# Nanobody design against a MarR family regulator

An exposed strand edge offers a binder backbone hydrogen bonds, but these do little to distinguish one sequence from another. Specific recognition also requires side chains that fit the surroundings. On this target, a bacterial MarR family transcriptional regulator, that meant covering aromatic and aliphatic groups while accommodating a border of acids and lysines.

Target sequence: MIKIKRIYESSGDGDGYRILVDRLWPRGISKGSAHIDVWMKEVAPSADLRKWFNHETEKWEEFTRLYTRELTENKPMLLDIKKLEKEHKTVTLLYGAKDTEHNQAQVLLKVLEKI

Starting nanobody: EVQLLESGGGLVQAGDSLRLSCAASGRTSSTYTYGWFRQAPGKEREFVAAIILGLGETYYADSVKGRFTISRDNAKNTVYLQMNSLKPEDTAIYYCAAANFVILKGPPRESLYSYWGQGTQVTVSS

Modelled complex:
Amino acid sequence: MIKIKRIYESSGDGDGYRILVDRLWPRGISKGSAHIDVWMKEVAPSADLRKWFNHETEKWEEFTRLYTRELTENKPMLLDIKKLEKEHKTVTLLYGAKDTEHNQAQVLLKVLEKI
Amino acid sequence: EVQLLESGGGLVQAGDSLRLSCAASGRTSSTYTYGWFRQAPGKEREFVAAIILGLGETYYADSVKGRFTISRDNAKNTVYLQMNSLKPEDTAIYYCAAANFVILKGPPRESLYSYWGQGTQVTVSS
């Protein structure tokens, strides 16, 4: 099972293995106290794609297309996540964005479900 | 992808020192965690040491703590394992391994590493 949760929500036992999928470390969270098992910076959208999107929801469909292409070109990291899901039964993808519908974790989840 | 090549193994006497090298090549800019594992004949492969780039944190198995030191030369893309006060029990094939993510909790499990070298033999005689 692969879940999505905002990093600022409470952690719980049902989260399983917790993976941060942002390129930048989230504000207000110390690395020493974070309930994060691994930080997968390189699975996040490229810096150029993130800057171009700039949280502009009218760009969401094109962002989805471009990020899906980036993920297809980074297949080993997708397979790493699937391996962790097999080992831990549950993986939770953690993201920092306030928009719960238009964030990179939503696209990543859809890509992972197809493999 | 990332290729790892170990070197520096050999035959030494108990109490000697030896330095292993792991040269990384390929797409190394996205590799954040390096580790050393070892496998003695007839035993399971076991964790020895890890270094997390950027954080600078290191982890050691209890059996080597205080005797072994993991380090990195960023300019050469090379990870080292300095092994001091070697014992016959340290006899094993030593493997370098790498992961494309930052491991934040505990010593990294073997399953977290995607890239592996072919290993270098270390033999410690009494």

All structures and outcomes here were computational predictions, untested by experiment. Residues are numbered sequentially along each chain, without an antibody numbering scheme.

The starting binder's CDR3 ran alongside a target strand, with Val102 and Leu104 making backbone hydrogen bonds to target Trp39 and Asp37, respectively. Binder Phe101 lay against target Val38, Met40 and Asp80, and binder Ser114 hydrogen-bonded to that same aspartate. CDR1 met target Lys41 and Glu42, while CDR2 reached target Lys31.

Each mutant was made from, and compared with, the best design so far, called the reference. All mutations were in the binder.

## 1. Positions 32, 100 and 104

Together, Tyr32→Gln, Asn100→Arg and Leu104→Tyr were predicted to be neutral. Arg100 formed a salt bridge with target Asp80, and Tyr104 extended to target Lys31 and Ala34, hydrogen-bonding to the lysine's backbone. However, Gln32 lost the tyrosine's hydrogen bond to target Glu42, and binder Ser114 released target Asp80. Gains and losses may have cancelled, and the starting design remained the reference.

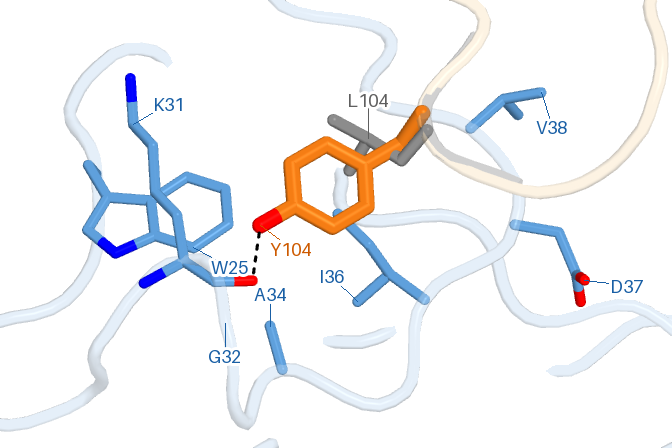
Leu104→Tyr near target Trp25, Lys31, Ala34 and Ile36, with the old side chain gray, the new one orange and target residues blue. Each close-up shows one of several predicted models, with close polar atoms joined by dashes; the text counts only contacts that most of the models share.

## 2. Positions 32, 101, 102 and 111

The mutant carrying Tyr32→Glu, Phe101→Met, Val102→Tyr and Ser111→Asp was expected to be a weaker binder and was dropped. It could not be placed reliably on the target, so its contacts were unknown. Charge repulsion was one possible cause, since acids had replaced the hydrogen-bond partners of target Glu42 and Glu87.

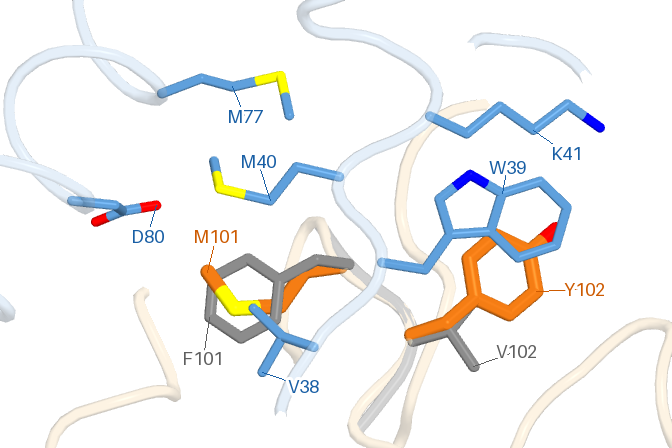
Phe101→Met and Val102→Tyr with target Val38, Trp39, Met40 and Asp80.

## 3. Positions 29, 30 and 102

Ser29→Asp, Ser30→Ile and Val102→Ile were predicted to be beneficial, and this mutant became the reference. Ile30 rested against target Glu42 as serine had, while Ile102 preserved valine's packing and backbone bond with target Trp39. Position 29 had no lasting contact either way. The larger side chains may have covered the same partners more fully, although no single mutation could be credited.

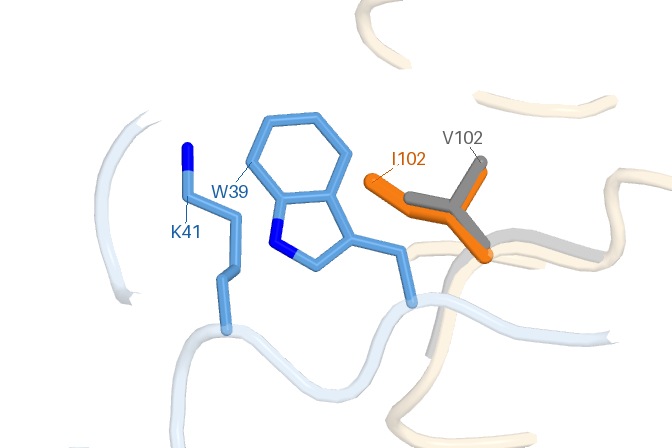
Val102→Ile beside target Trp39 and Lys41.

## 4. Positions 99 and 110

A stronger binder was expected from Ala99→Val with Glu110→Ala, and both were carried forward. Val99 gained a glancing contact with target Asp80, whereas neither residue at position 110 engaged the target consistently. So small a change in contacts did not explain the improvement.

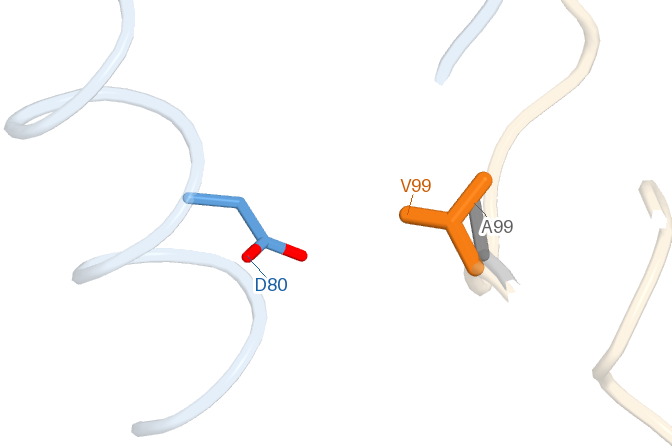
Ala99→Val beside target Asp80.

## 5. Positions 30, 32, 108 and 109

The combination of Ile30→Arg, Tyr32→Asp, Pro108→Asp and Arg109→Lys was predicted to be beneficial and became the new reference. Arg30 kept the packing on target Glu42 and added a hydrogen bond to target Asn74, which isoleucine's side chain could not offer. Asp32 gave up tyrosine's contacts and placed a negative charge near target Glu42, ordinarily a penalty. Positions 108 and 109 had no stable target partner in either design. Arginine's reach and positive charge may have outweighed the repulsion.

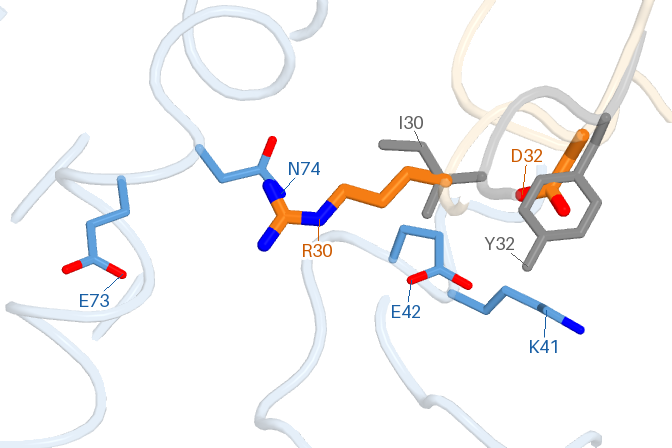
Tyr32→Asp and Ile30→Arg near target Lys41, Glu42 and Asn74.

## 6. Positions 102, 111 and 113

Ile102→Val, Ser111→Pro and Tyr113→Phe left predicted binding about the same and were not retained. Val102 held target Trp39 as isoleucine had, and Phe113 still only grazed target Lys83. Pro111 preserved the backbone hydrogen bond to that lysine, suggesting that the serine hydroxyl was dispensable.

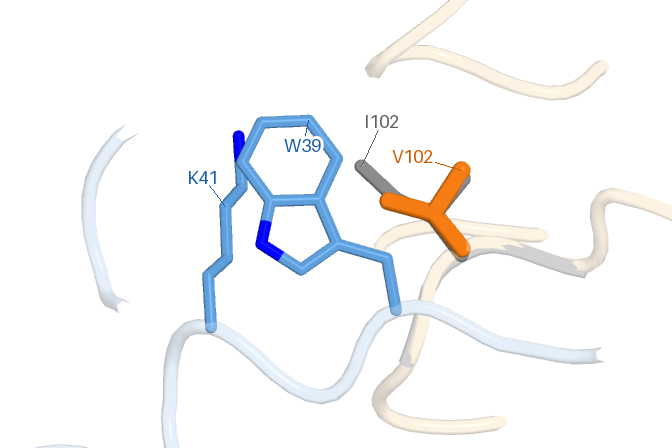
Ile102→Val next to target Trp39 and Lys41.

## 7. Positions 100, 101, 102 and 111

With Asn100→Ile, Phe101→Tyr, Ile102→Val and Ser111→His, the nanobody was expected to be a much weaker binder, so the reference stood. The contacts did not show why: positions 100 to 102 kept their partners, and His111 even added contacts with target Glu87 and His88. Tyrosine's hydroxyl might have been costly to bury near target Val38 and Met40, but its effect was not isolated.

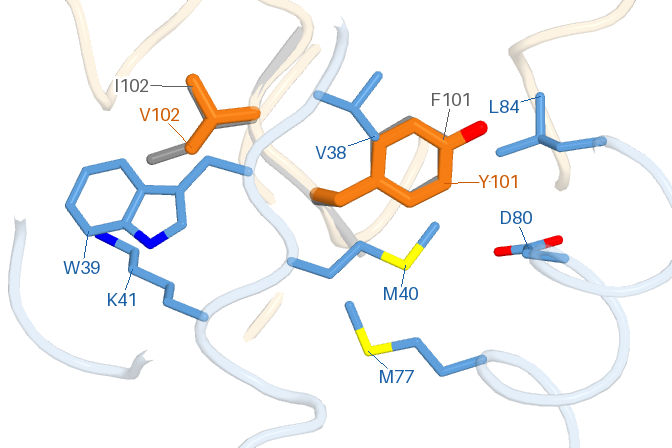
Phe101→Tyr and Ile102→Val with target Val38, Trp39, Met40 and Asp80.

## 8. Positions 55, 104 and 115

Leu55→Phe, Leu104→Phe and Tyr115→Ala were predicted to be deleterious and were set aside. Both phenylalanines touched more of the target than the leucines had, including its Trp39. Meanwhile, Ala115 lost tyrosine's light contact with target Pro76, and the bond from binder Ser114 to target Asp80 disappeared. The extra aromatic packing apparently did not compensate for a loosened end of CDR3.

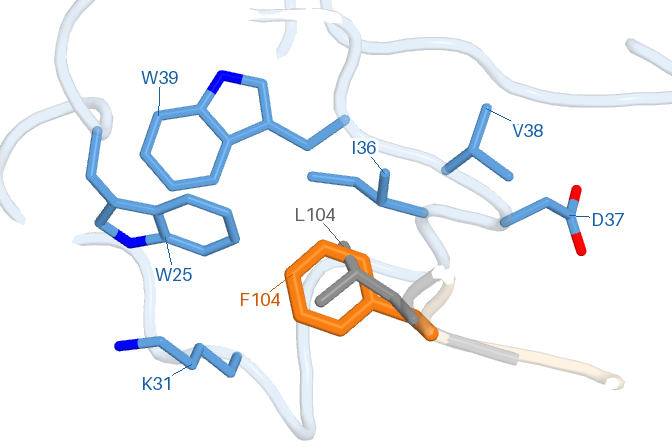
Leu104→Phe among target Trp25, Lys31, Ile36 and Trp39.

## 9. Positions 27 and 115

Pairing Arg27→Pro with Tyr115→Arg was expected to give a weaker binder, and neither was kept. Their predecessors' faint contacts with target Glu73 and Pro76 vanished. So did the hydrogen bonds from binder Arg30 to target Asn74 and from binder Ser114 to target Asp80. The replaced residues may have helped position their neighbours.

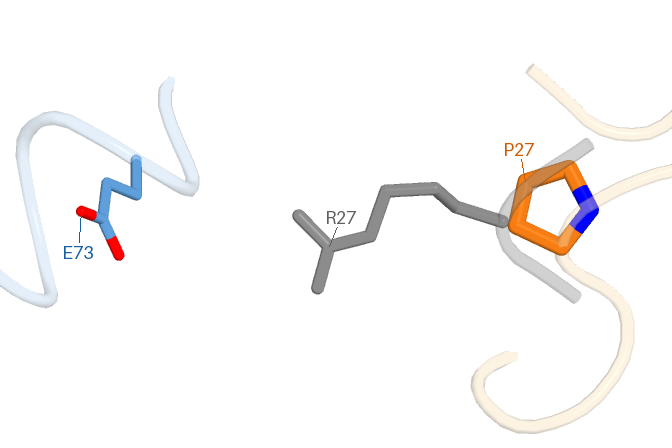
Arg27→Pro with target Glu73.

## 10. Positions 30, 99 and 101

The mutations Arg30→Ser, Val99→Ala and Phe101→Tyr were predicted to be deleterious, leaving the reference unchanged. Ser30 still touched target Glu42 but no longer reached target Asn74, and Ala99 lost the marginal contact with target Asp80. Tyr101 kept phenylalanine's partners. Either reversion, or the added hydroxyl, could have contributed.

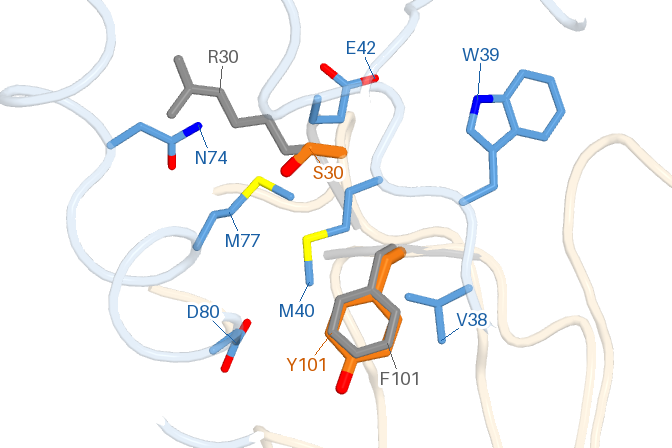
Phe101→Tyr and Arg30→Ser with target Val38, Met40, Glu42 and Asn74.

## 11. Positions 103 and 111

The prediction for Ile103→Val with Ser111→Val was neutral, and the reference was retained. Position 103 still only brushed target Asp37 and Val38. Val111 maintained the backbone bond to target Lys83 and added packing against target Glu87. Elsewhere, binder Arg30 formed a salt bridge with target Glu42, yet these additions brought no clear advantage.

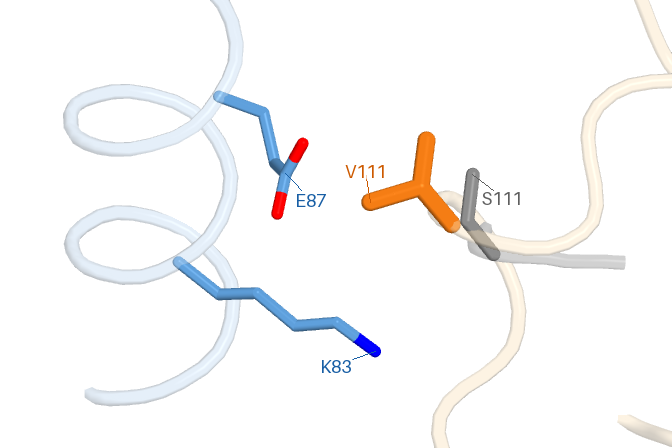
Ser111→Val beside target Lys83 and Glu87.

## 12. Positions 111 and 115

Ser111→Lys and Tyr115→Leu were expected to make a weaker binder and were discarded. Lys111 kept the backbone bond to target Lys83 and lay against target Glu87 without forming a salt bridge. Leu115 lost the light touch on target Pro76. Because Val111 had made similar contacts in a neutral mutant, losing the tyrosine seemed the likelier cause.

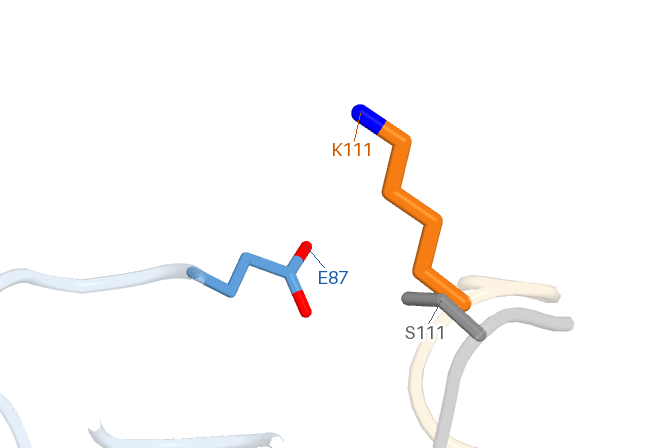
Ser111→Lys near target Glu87.

## 13. Positions 27, 101, 104 and 111

As a group, Arg27→Tyr, Phe101→Tyr, Leu104→Ile and Ser111→Asn were predicted to be deleterious, and none was adopted. Tyr27 lost a slight contact with target Glu73, but Ile104 touched more of the target strand and Asn111 hydrogen-bonded to target Glu87. These changes offered little explanation. Tyr101, despite unchanged partners, again appeared in a mutant that fell behind.

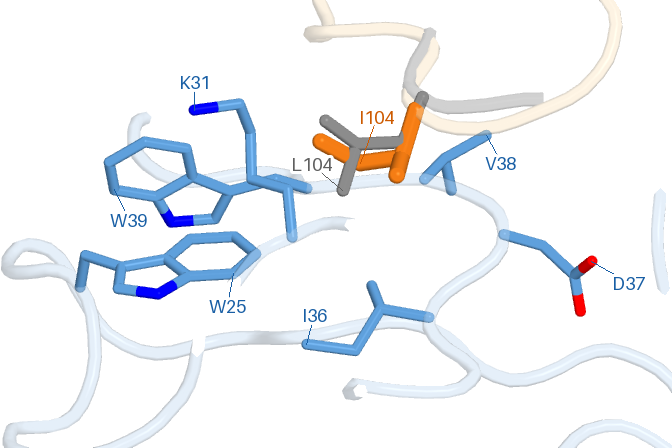
Leu104→Ile among target Trp25, Ile36, Asp37 and Trp39.

## 14. Positions 32, 102, 104 and 114

Asp32→Glu, Ile102→Pro, Leu104→Val and Ser114→Leu were predicted to be strongly deleterious and were rejected. No dependable bound arrangement emerged, so any explanation rested on the old contacts. Proline lacks a backbone NH and could have disrupted pairing with target Trp39, while Leu114 had no hydroxyl to offer target Asp80.

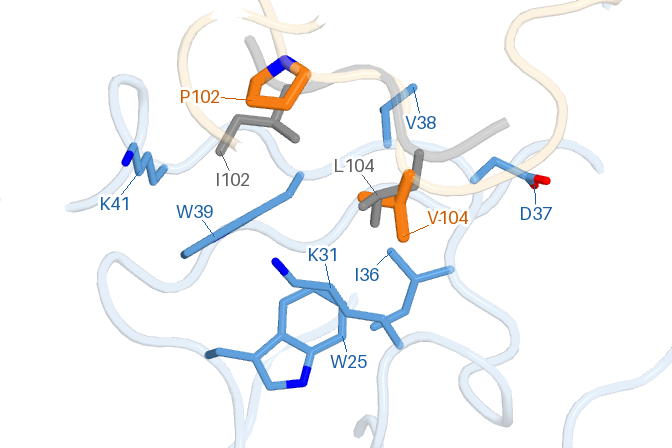
Leu104→Val and Ile102→Pro with target Trp25, Asp37 and Trp39.

## 15. Positions 101, 104 and 112

The mutant combining Phe101→Ile, Leu104→Val and Leu112→Ile was expected to be a far weaker binder and went no further. Ile101 met the same partners without an aromatic ring, and the shorter Val104 lost target Trp25 while keeping its backbone bond. Position 112 remained peripheral. All the replacements were hydrophobic, so shape and reach probably mattered as well as nonpolar character.

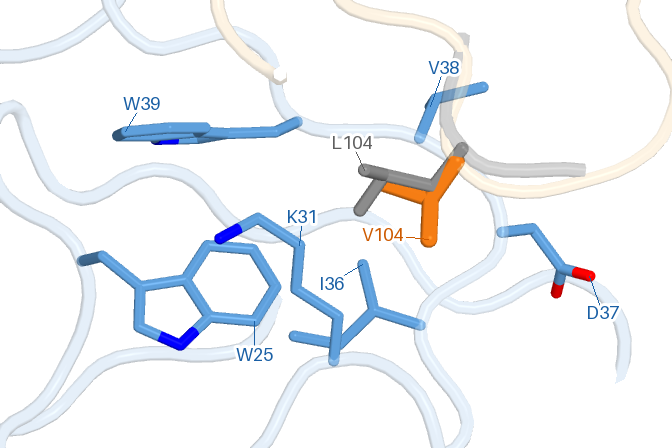
Leu104→Val near target Trp25, Ile36, Asp37 and Val38.

## 16. Positions 111, 112 and 115

For Ser111→Leu, Leu112→Gln and Tyr115→Arg, the predicted effect was deleterious, and the reference stayed. Gln112 gained a hydrogen bond to target Tyr17, but Leu111 exchanged the backbone bond to target Lys83 for packing on target Glu87. Arg115 made only faint contacts. Binder Asn100 and Ser114 also let go of target Met77 and Asp80, suggesting a poorer fit along that helix.

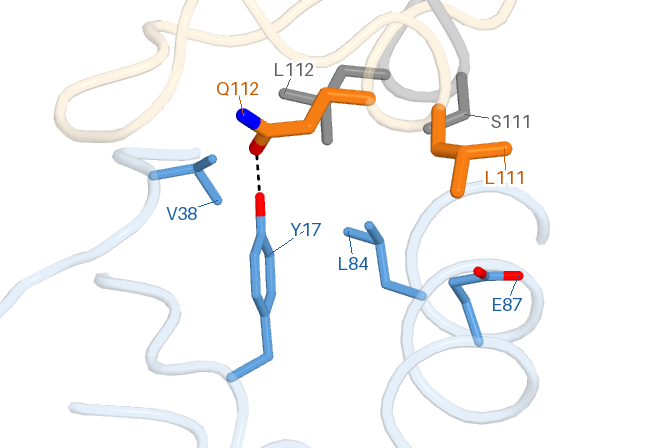
Ser111→Leu and Leu112→Gln with target Tyr17, Leu84 and Glu87.

## 17. Positions 101, 104 and 112

Phe101→Arg, Leu104→Asp and Leu112→Pro were expected to yield a much weaker binder and were not kept. The mutant's placement was too uncertain to assign contacts. Charged groups had replaced side chains that covered target Val38, Met40, Trp25 and Ile36, where shedding their water would probably be costly. Proline may also have distorted the loop.

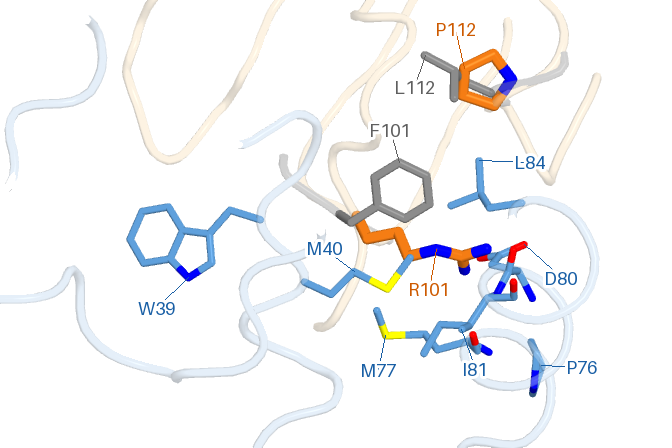
Phe101→Arg and Leu112→Pro, laid onto the reference's pose, with target Met40, Met77, Asp80 and Leu84.

## What the target wants from a binder

The best design was mutant 5, which had a confidently modelled interface and was expected to be a far stronger binder than the start. Its accumulated mutations were Ser29→Asp, Ser30→Arg, Tyr32→Asp, Ala99→Val, Val102→Ile, Pro108→Asp, Arg109→Lys and Glu110→Ala.

Final sequence: EVQLLESGGGLVQAGDSLRLSCAASGRTDRTDTYGWFRQAPGKEREFVAAIILGLGETYYADSVKGRFTISRDNAKNTVYLQMNSLKPEDTAIYYCAAVNFIILKGPDKASLYSYWGQGTQVTVSS

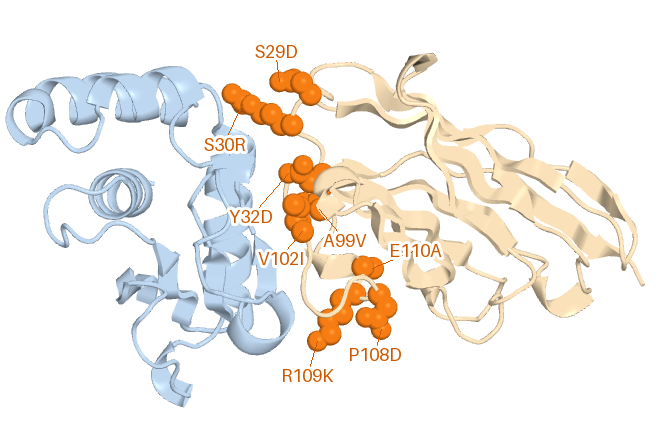
The final complex, with the target pale blue, the binder pale orange and side chains that differ from the start as orange spheres.

The predictions favored a CDR3 whose backbone paired with target Trp39 through position 102 and with target Asp37 through positions 104 and 105. Isoleucine or valine suited position 102. Phenylalanine was preferred at 101, against target Val38 and Met40, as every mutant replacing it fared worse. Leucine at 104 covered target Trp25 and Ile36, although tyrosine was tolerated in one combination.

Around this core, the favored binder had Arg30 reaching target Asn74, Ser114 bonding to target Asp80, and Tyr115 perhaps supporting the loop. At binder position 111, serine, proline and valine all allowed the backbone bond to target Lys83 in designs of similar standing. Binder Asp32 was tolerated near target Glu42, and separating those charges never coincided with a gain.

The predictions argued against charges at binder positions 101 and 104, proline within the paired segment, smaller side chains at 101 and 104 together, and replacing Tyr115. Since mutations always came in groups, these preferences remained inferences. Overall, they favored preserving the fit of the hydrophobic core over simply adding contacts.